The target is a thioredoxin from Veillonellaceae, and the binder is a 122-residue nanobody. Nothing here has been measured in a binding experiment: the structures and outcomes are all computed predictions.

Target sequence: MSAIIDVTSANFKEVVATNDKVTVVDFWAPWCGYCVRMMPVYDELAAALGDKVTLTKVNTDEQPELAQFFKIEILPTFAIFKNGEIVDRKIGFIPLEELKAAVEAHL

Starting nanobody: EVQLVESGGGVVQPGRSLRLSCAASGFTISSYNMHWVRQAPGKGLEWIGNIETDGETFYNPSLKSLVTISRDDSTNTLYLQMNSLRAEDTAIYYCARELAPPGRNYRRLAYWGKGTLVTVSS

In silico complex, binder last:
Amino acid sequence: MSAIIDVTSANFKEVVATNDKVTVVDFWAPWCGYCVRMMPVYDELAAALGDKVTLTKVNTDEQPELAQFFKIEILPTFAIFKNGEIVDRKIGFIPLEELKAAVEAHL
Amino acid sequence: EVQLVESGGGVVQPGRSLRLSCAASGFTISSYNMHWVRQAPGKGLEWIGNIETDGETFYNPSLKSLVTISRDDSTNTLYLQMNSLRAEDTAIYYCARELAPPGRNYRRLAYWGKGTLVTVSS
């Protein structure tokens, strides 16, 4: 599945916090060039992992409360959730194989 | 003193092209990754693209082929070529420099020009 779900404070609990699958949250912003440059890589990750994971993104300009709660200080940050908790973070512009390996380590 | 001065904005008809300039002073433009960012009325900032120190360019996919970034090292000037302009391209356009030369950094655009207004009026 190639869909990446937009997460807000309103749906965070349903989509991320209570999700039985490993769930990735891409914290990004429209002004963040490296965030935008990572979007094709994240699309490839979605295609590669399919239904094994839930891939999501949070626009930190629109959702500052979520960014503050998770102490997101650097964009992009890819937070990997398992059982409602962050189990890993990958920060910055990174290769697909690095991000994929980090996610697969928690499957 | 680091300064970035954008110019070339104005009112243009839809479908036309426009080239914006960013004159840099206080640093060598080819030593830093340089960016263009815009802000449409009532909207947040949107990244357009960047040119890296080696000359490689990267663009927001939403602006595909509509924009081209270039740099003239002899005049210390950054350019943004915009083609097939539409009403939604109305915005203030900023050039910006990263805080430090390329390397691991926190993606901070630390130095900004004052912006140049582009109005696309049908």

Residues are numbered sequentially along each chain, rather than by an antibody scheme.

The starting design leans on both its framework and its CDR loops. Framework Leu45 rests against target Trp31. Framework Trp47 lies across the target's Trp31, Gly33, Val36 and Arg37, and shares a backbone hydrogen bond with its Pro30. CDR2 gathers around target Arg37, offering a hydrogen bond from Asn50, a salt bridge from Glu52 and the ring of Phe58. Asn33 in CDR1 and Glu98 in CDR3 hydrogen-bond to target Tyr34. Further along CDR3, Tyr106 meets target Ile74 and Arg107 meets target Tyr34.

## Mutant 1: F58N

Phe58 in CDR2 lies against target Arg37. What happens with a small, polar asparagine there?

Prediction: The mutant underperforms the starting design in silico. It has no reliable pose, so the cause is uncertain, but arginine may need a broad ring to rest on.

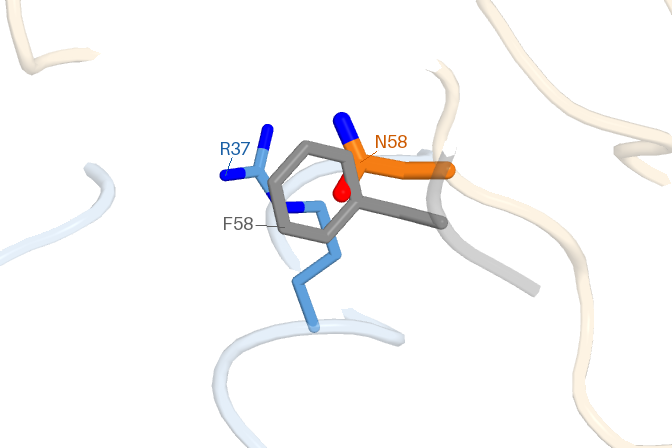
F58N beside target Arg37, with the old side chain in gray, the new one in orange and the target in blue. Only one of the repeated predictions is pictured each time, with dashes for its possible hydrogen bonds; only those that persist from model to model count as bonds in the text.

## Mutant 2: F58I

Can isoleucine, hydrophobic but branched, stand in for the same ring against target Arg37?

Prediction: This is a predicted loss, again without a trustworthy placement. Hydrophobicity alone seems insufficient here.

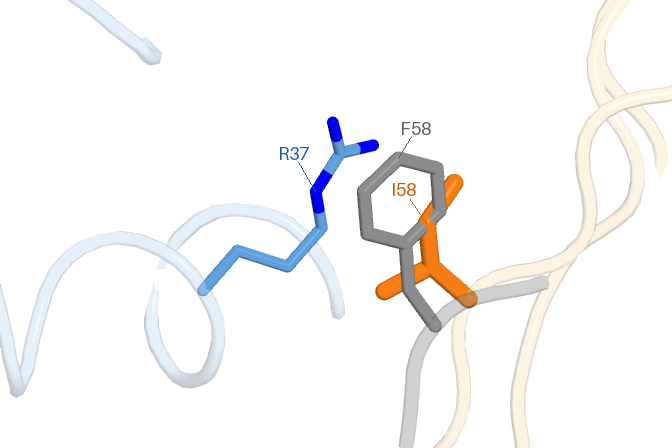
F58I next to target Arg37.

## Mutant 3: R107K

Arg107 in CDR3 leans on target Tyr34. What does lysine, with the same positive charge, do?

Prediction: The substitution is predicted to be tolerated, with no clear change, and is not kept. Lys107 only grazes the tyrosine, suggesting that arginine's contact contributes little.

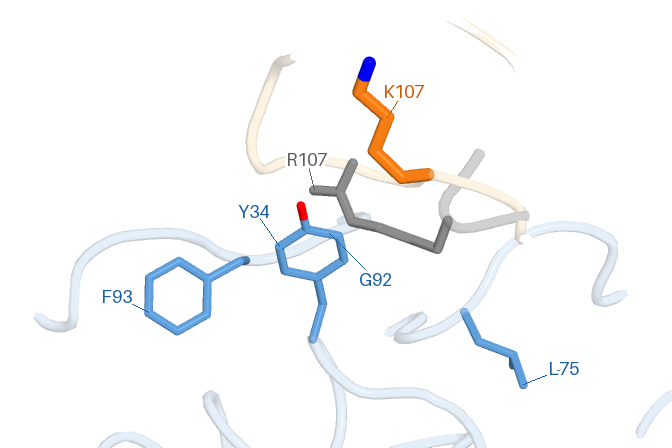
R107K with target Tyr34, Leu75, Gly92 and Phe93.

## Mutant 4: N50Y

Asn50 in CDR2 hydrogen-bonds to target Arg37. How does a much larger tyrosine fare?

Prediction: The modelled interface deteriorates, and no dependable pose emerges. The ring may crowd the space around the arginine.

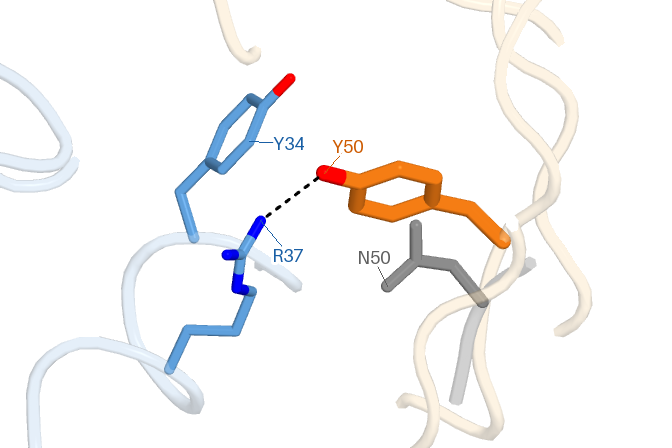
N50Y near target Tyr34 and Arg37.

## Mutant 5: R107E

What if binder Arg107, against target Tyr34, becomes a negatively charged glutamate?

Prediction: The modelled interface improves, and R107E becomes the running best. Glu107 contacts target Cys32, Gly33 and Tyr34, and hydrogen-bonds to the glycine's backbone. A target helix begins here, and the exposed backbone NH groups at a helix start plausibly suit a carboxylate. The gain comes despite lost hydrogen bonds from binder Asn33 and Glu98 to target Tyr34, and from binder Asn50 to target Arg37.

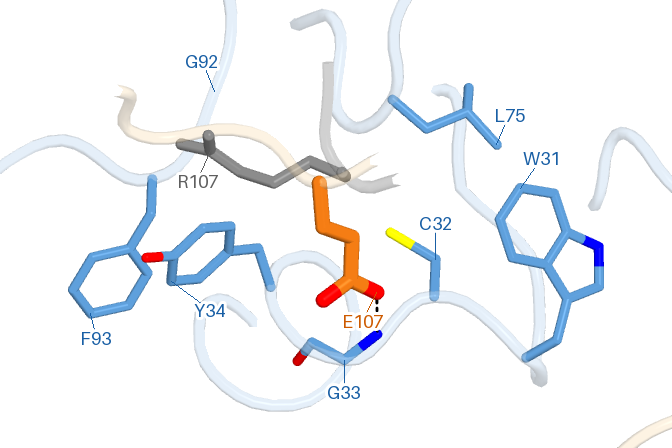
R107E among target residues including Trp31, Cys32, Gly33 and Tyr34.

## Mutant 6: Y106L

Tyr106 in CDR3 rests on target Ile74. With R107E in place, how does leucine compare?

Prediction: It underperforms the running best in silico. Leu106 touches both Ile74 and Ile91 of the target, so the contacts alone do not explain the loss.

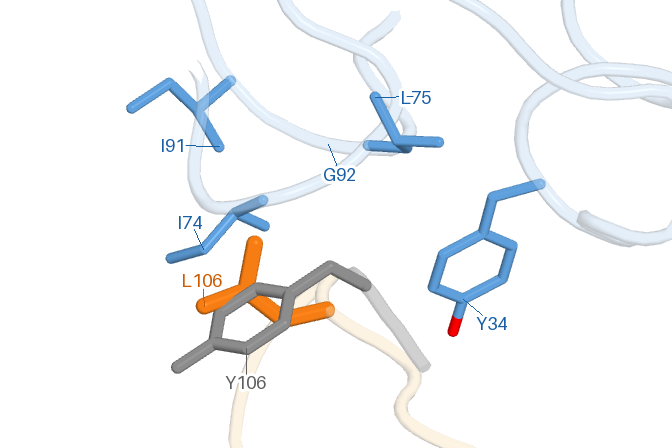
Y106L with target Tyr34, Ile74, Leu75, Ile91 and Gly92.

## Mutant 7: Y106A

What follows when alanine removes the Tyr106 ring that meets target Ile74?

Prediction: The substitution is predicted to be damaging. Ala106 only brushes target Tyr34, Ile74 and Leu75. Binder Asn33 and Glu98 regain their hydrogen bonds to target Tyr34. Binder Asn105 now touches that tyrosine too, but loses its contact with target Gly92 and a hydrogen bond to the target's Phe93 backbone. Together with the leucine result, this suggests that the ring's shape helps seat the loop.

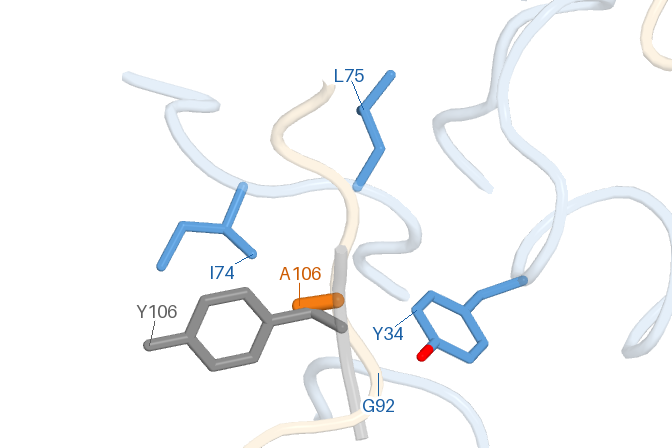
Y106A with target Tyr34, Ile74, Leu75 and Gly92.

## Mutant 8: N105Y

In the running best, Asn105 of CDR3 sits against target Gly92 and Phe93. Its side chain hydrogen-bonds to the backbone of target Ile91 and Phe93, and its own backbone also pairs with Phe93. What does tyrosine do here?

Prediction: The result is a predicted loss. Only the backbone pairing survives, probably because tyrosine cannot mimic a compact amide that both donates and accepts hydrogen bonds.

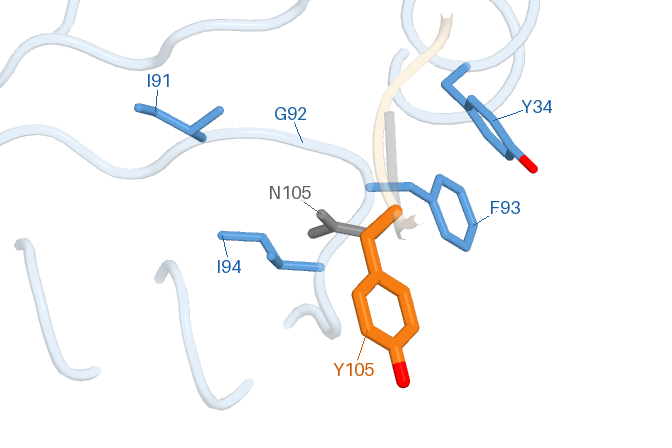
N105Y beside target Tyr34 and the stretch from Ile91 to Ile94.

## Mutant 9: A100Y

Ala100 in CDR3 has no consistent contact with the target. Does a tyrosine there make a difference?

Prediction: The mutant outperforms the running best in silico, so A100Y/R107E is carried forward. Tyr100 makes no lasting contact either, leaving the gain unexplained. An effect on loop shape is one possibility.

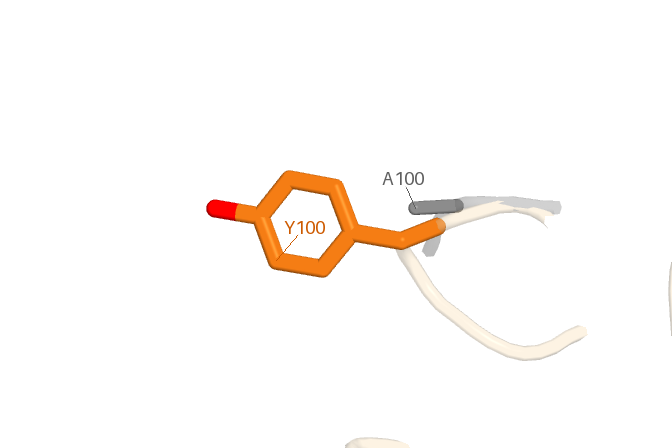
A100Y, with no target residue near enough to draw.

## Mutant 10: E52Y

Glu52 in CDR2 forms a salt bridge with target Arg37. How does an uncharged tyrosine compare?

Prediction: The modelled interface deteriorates sharply. The nanobody cannot be placed with confidence, and losing the charge pair is a likely cause.

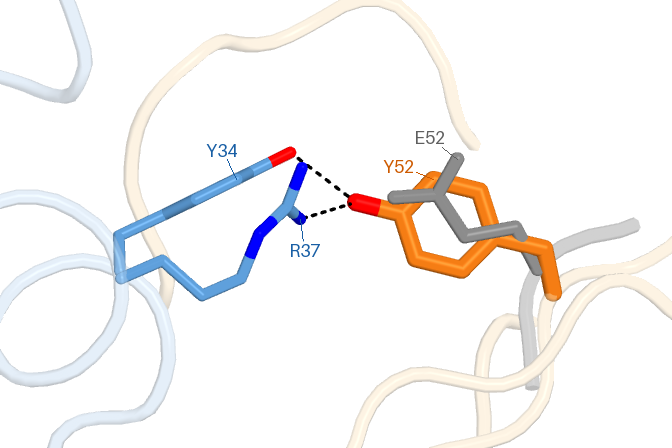
E52Y near target Tyr34 and Arg37.

## Mutant 11: E107F

Binder Glu107 now touches target Gly33 and Tyr34 and hydrogen-bonds to the backbone of both. What happens with phenylalanine?

Prediction: A large predicted loss follows. Phe107 spreads over the target from Trp31 to Tyr34, but cannot make those hydrogen bonds, which probably matter more than extra surface. Binder Glu98 regains its bond to target Tyr34, while binder Asn105 loses its contact with target Gly92 and a bond to the target's Phe93 backbone.

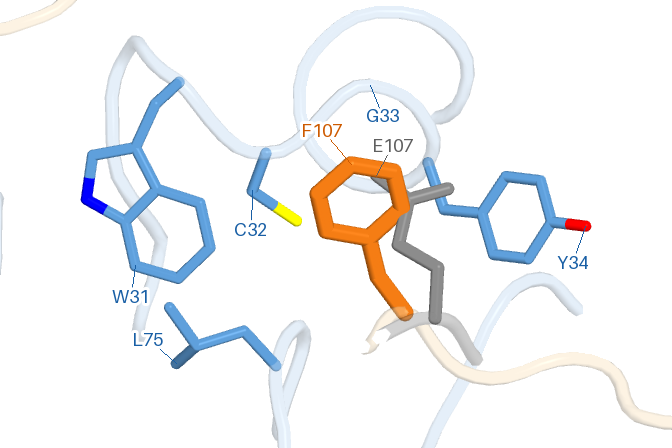
E107F with target Trp31, Cys32, Gly33, Tyr34 and Leu75.

## Mutant 12: E107D

Aspartate keeps the charge on a side chain one carbon shorter. Can it replace binder Glu107 at the backbone of target Gly33 and Tyr34?

Prediction: It underperforms by a wide margin in silico. Asp107 touches the tyrosine but makes neither hydrogen bond, so charge without reach appears inadequate.

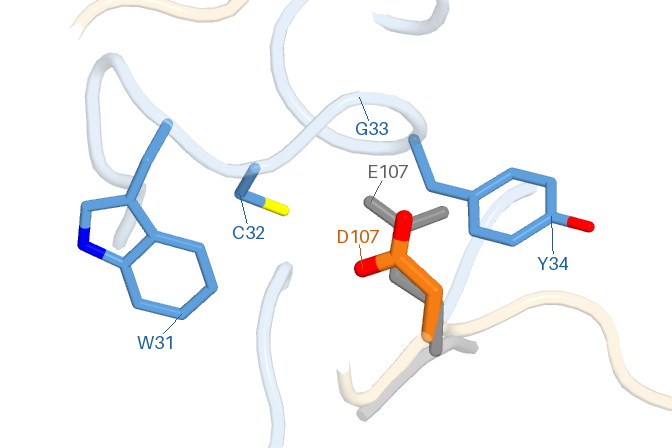
E107D with target Trp31, Cys32, Gly33 and Tyr34.

## Mutant 13: E107G

What if flexible glycine replaces binder Glu107, leaving no side chain facing target Gly33 and Tyr34?

Prediction: The modelled interface deteriorates. Gly107 scarcely reaches the tyrosine, and the missing carboxylate is the probable reason.

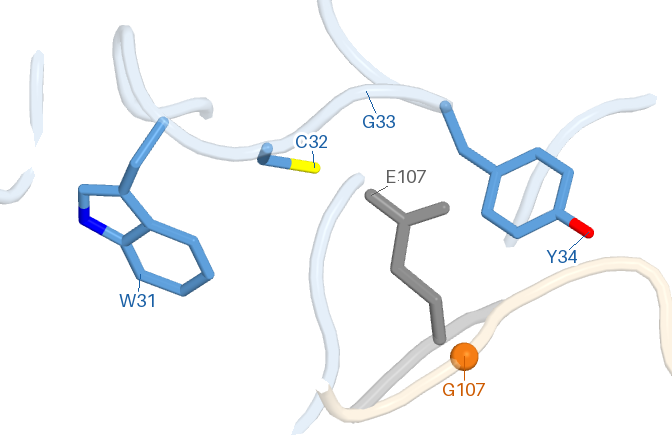
E107G beside the target stretch from Trp31 to Tyr34.

## Mutant 14: E107A

How does alanine's methyl group fare where binder Glu107 bonds to target Gly33 and Tyr34?

Prediction: Alanine is predicted to be severely damaging. It keeps contact with the tyrosine but lacks the hydrogen bonds. The contacts do not reveal why it costs more than glycine.

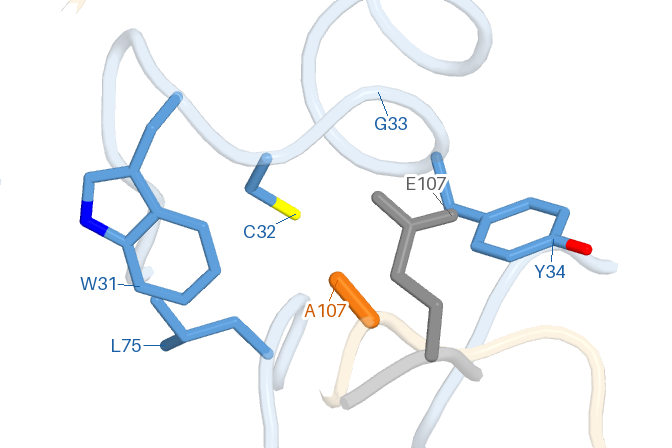
E107A with target Trp31 through Tyr34, and Leu75.

## Mutant 15: E107I

What does branched, nonpolar isoleucine do in place of binder Glu107, against target Gly33 and Tyr34?

Prediction: The predicted loss is large, with no reliable pose to inspect. Presumably a hydrocarbon side chain leaves the helix's NH groups without a partner.

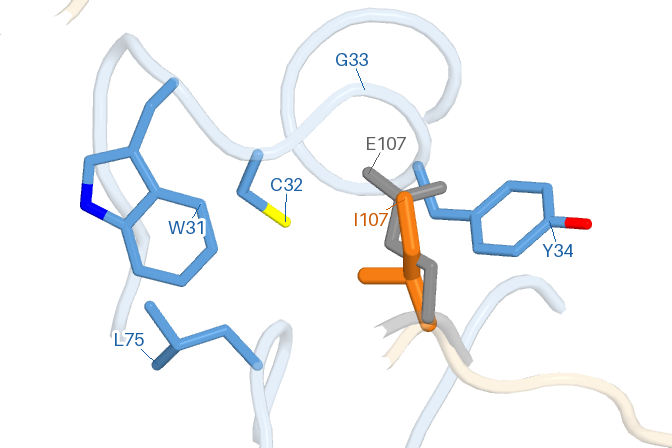
E107I near target Trp31, Cys32, Gly33, Tyr34 and Leu75.

## Mutant 16: F58E

Phe58 in CDR2 lies against the positively charged target Arg37. What happens when it becomes glutamate?

Prediction: The mutant heavily underperforms the running best in silico, although Glu58 touches the arginine and forms a salt bridge with it. As with asparagine and isoleucine, the missing aromatic face may be responsible, and binder Glu52 already supplies a countercharge.

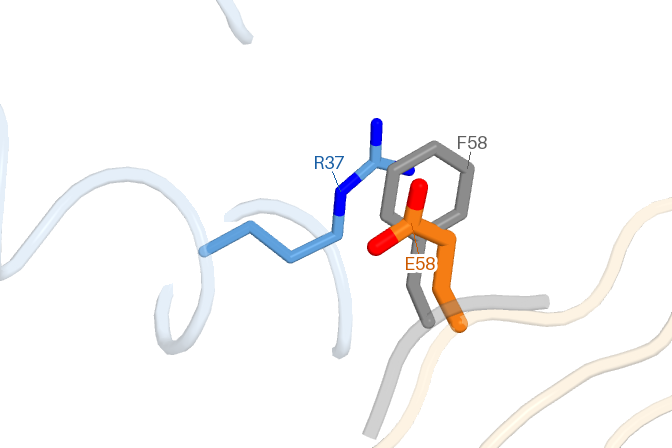
F58E next to target Arg37.

## The best design

A100Y/R107E is the best design overall. It represents a large predicted gain over the start, with an interface modelled at moderate confidence.

Final nanobody: EVQLVESGGGVVQPGRSLRLSCAASGFTISSYNMHWVRQAPGKGLEWIGNIETDGETFYNPSLKSLVTISRDDSTNTLYLQMNSLRAEDTAIYYCARELYPPGRNYERLAYWGKGTLVTVSS

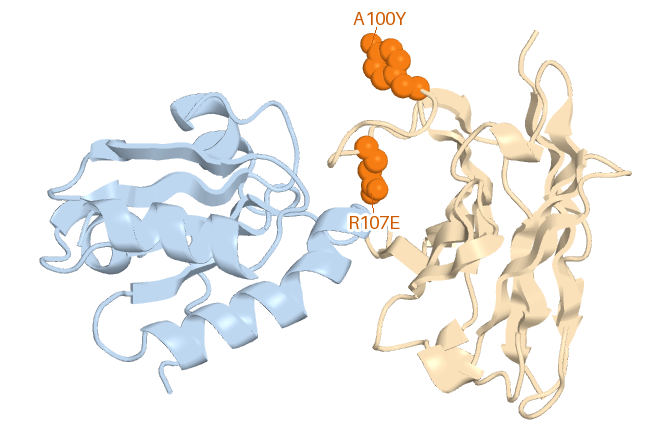
The whole final complex, with the target in pale blue, the binder in pale orange and the Tyr100 and Glu107 side chains as orange spheres.

## What this target wants

The predictions favor side chains that pair with the target's exposed backbone. Binder position 107 calls for glutamate, which reaches the helix start at target Gly33 and Tyr34. The shorter acid, the positive residues and the nonpolar ones tried all fall short of it. Position 105 favors asparagine over tyrosine, with its amide bonding to target Ile91 and Phe93.

Around target Arg37, the preferred arrangement is an acid at binder position 52, an aromatic ring at 58 and compact asparagine rather than tyrosine at 50. Tyrosine is favored at 106, against target Ile74, and at 100, for reasons the contacts leave open. Framework Leu45 and Trp47 cover target Trp31, and framework Asn60 meets target Val36, though no mutant tests them.

The predictions argue against giving up the rings at 58 and 106, or trading backbone hydrogen bonds for bulk, even when the replacement adds a contact or a salt bridge.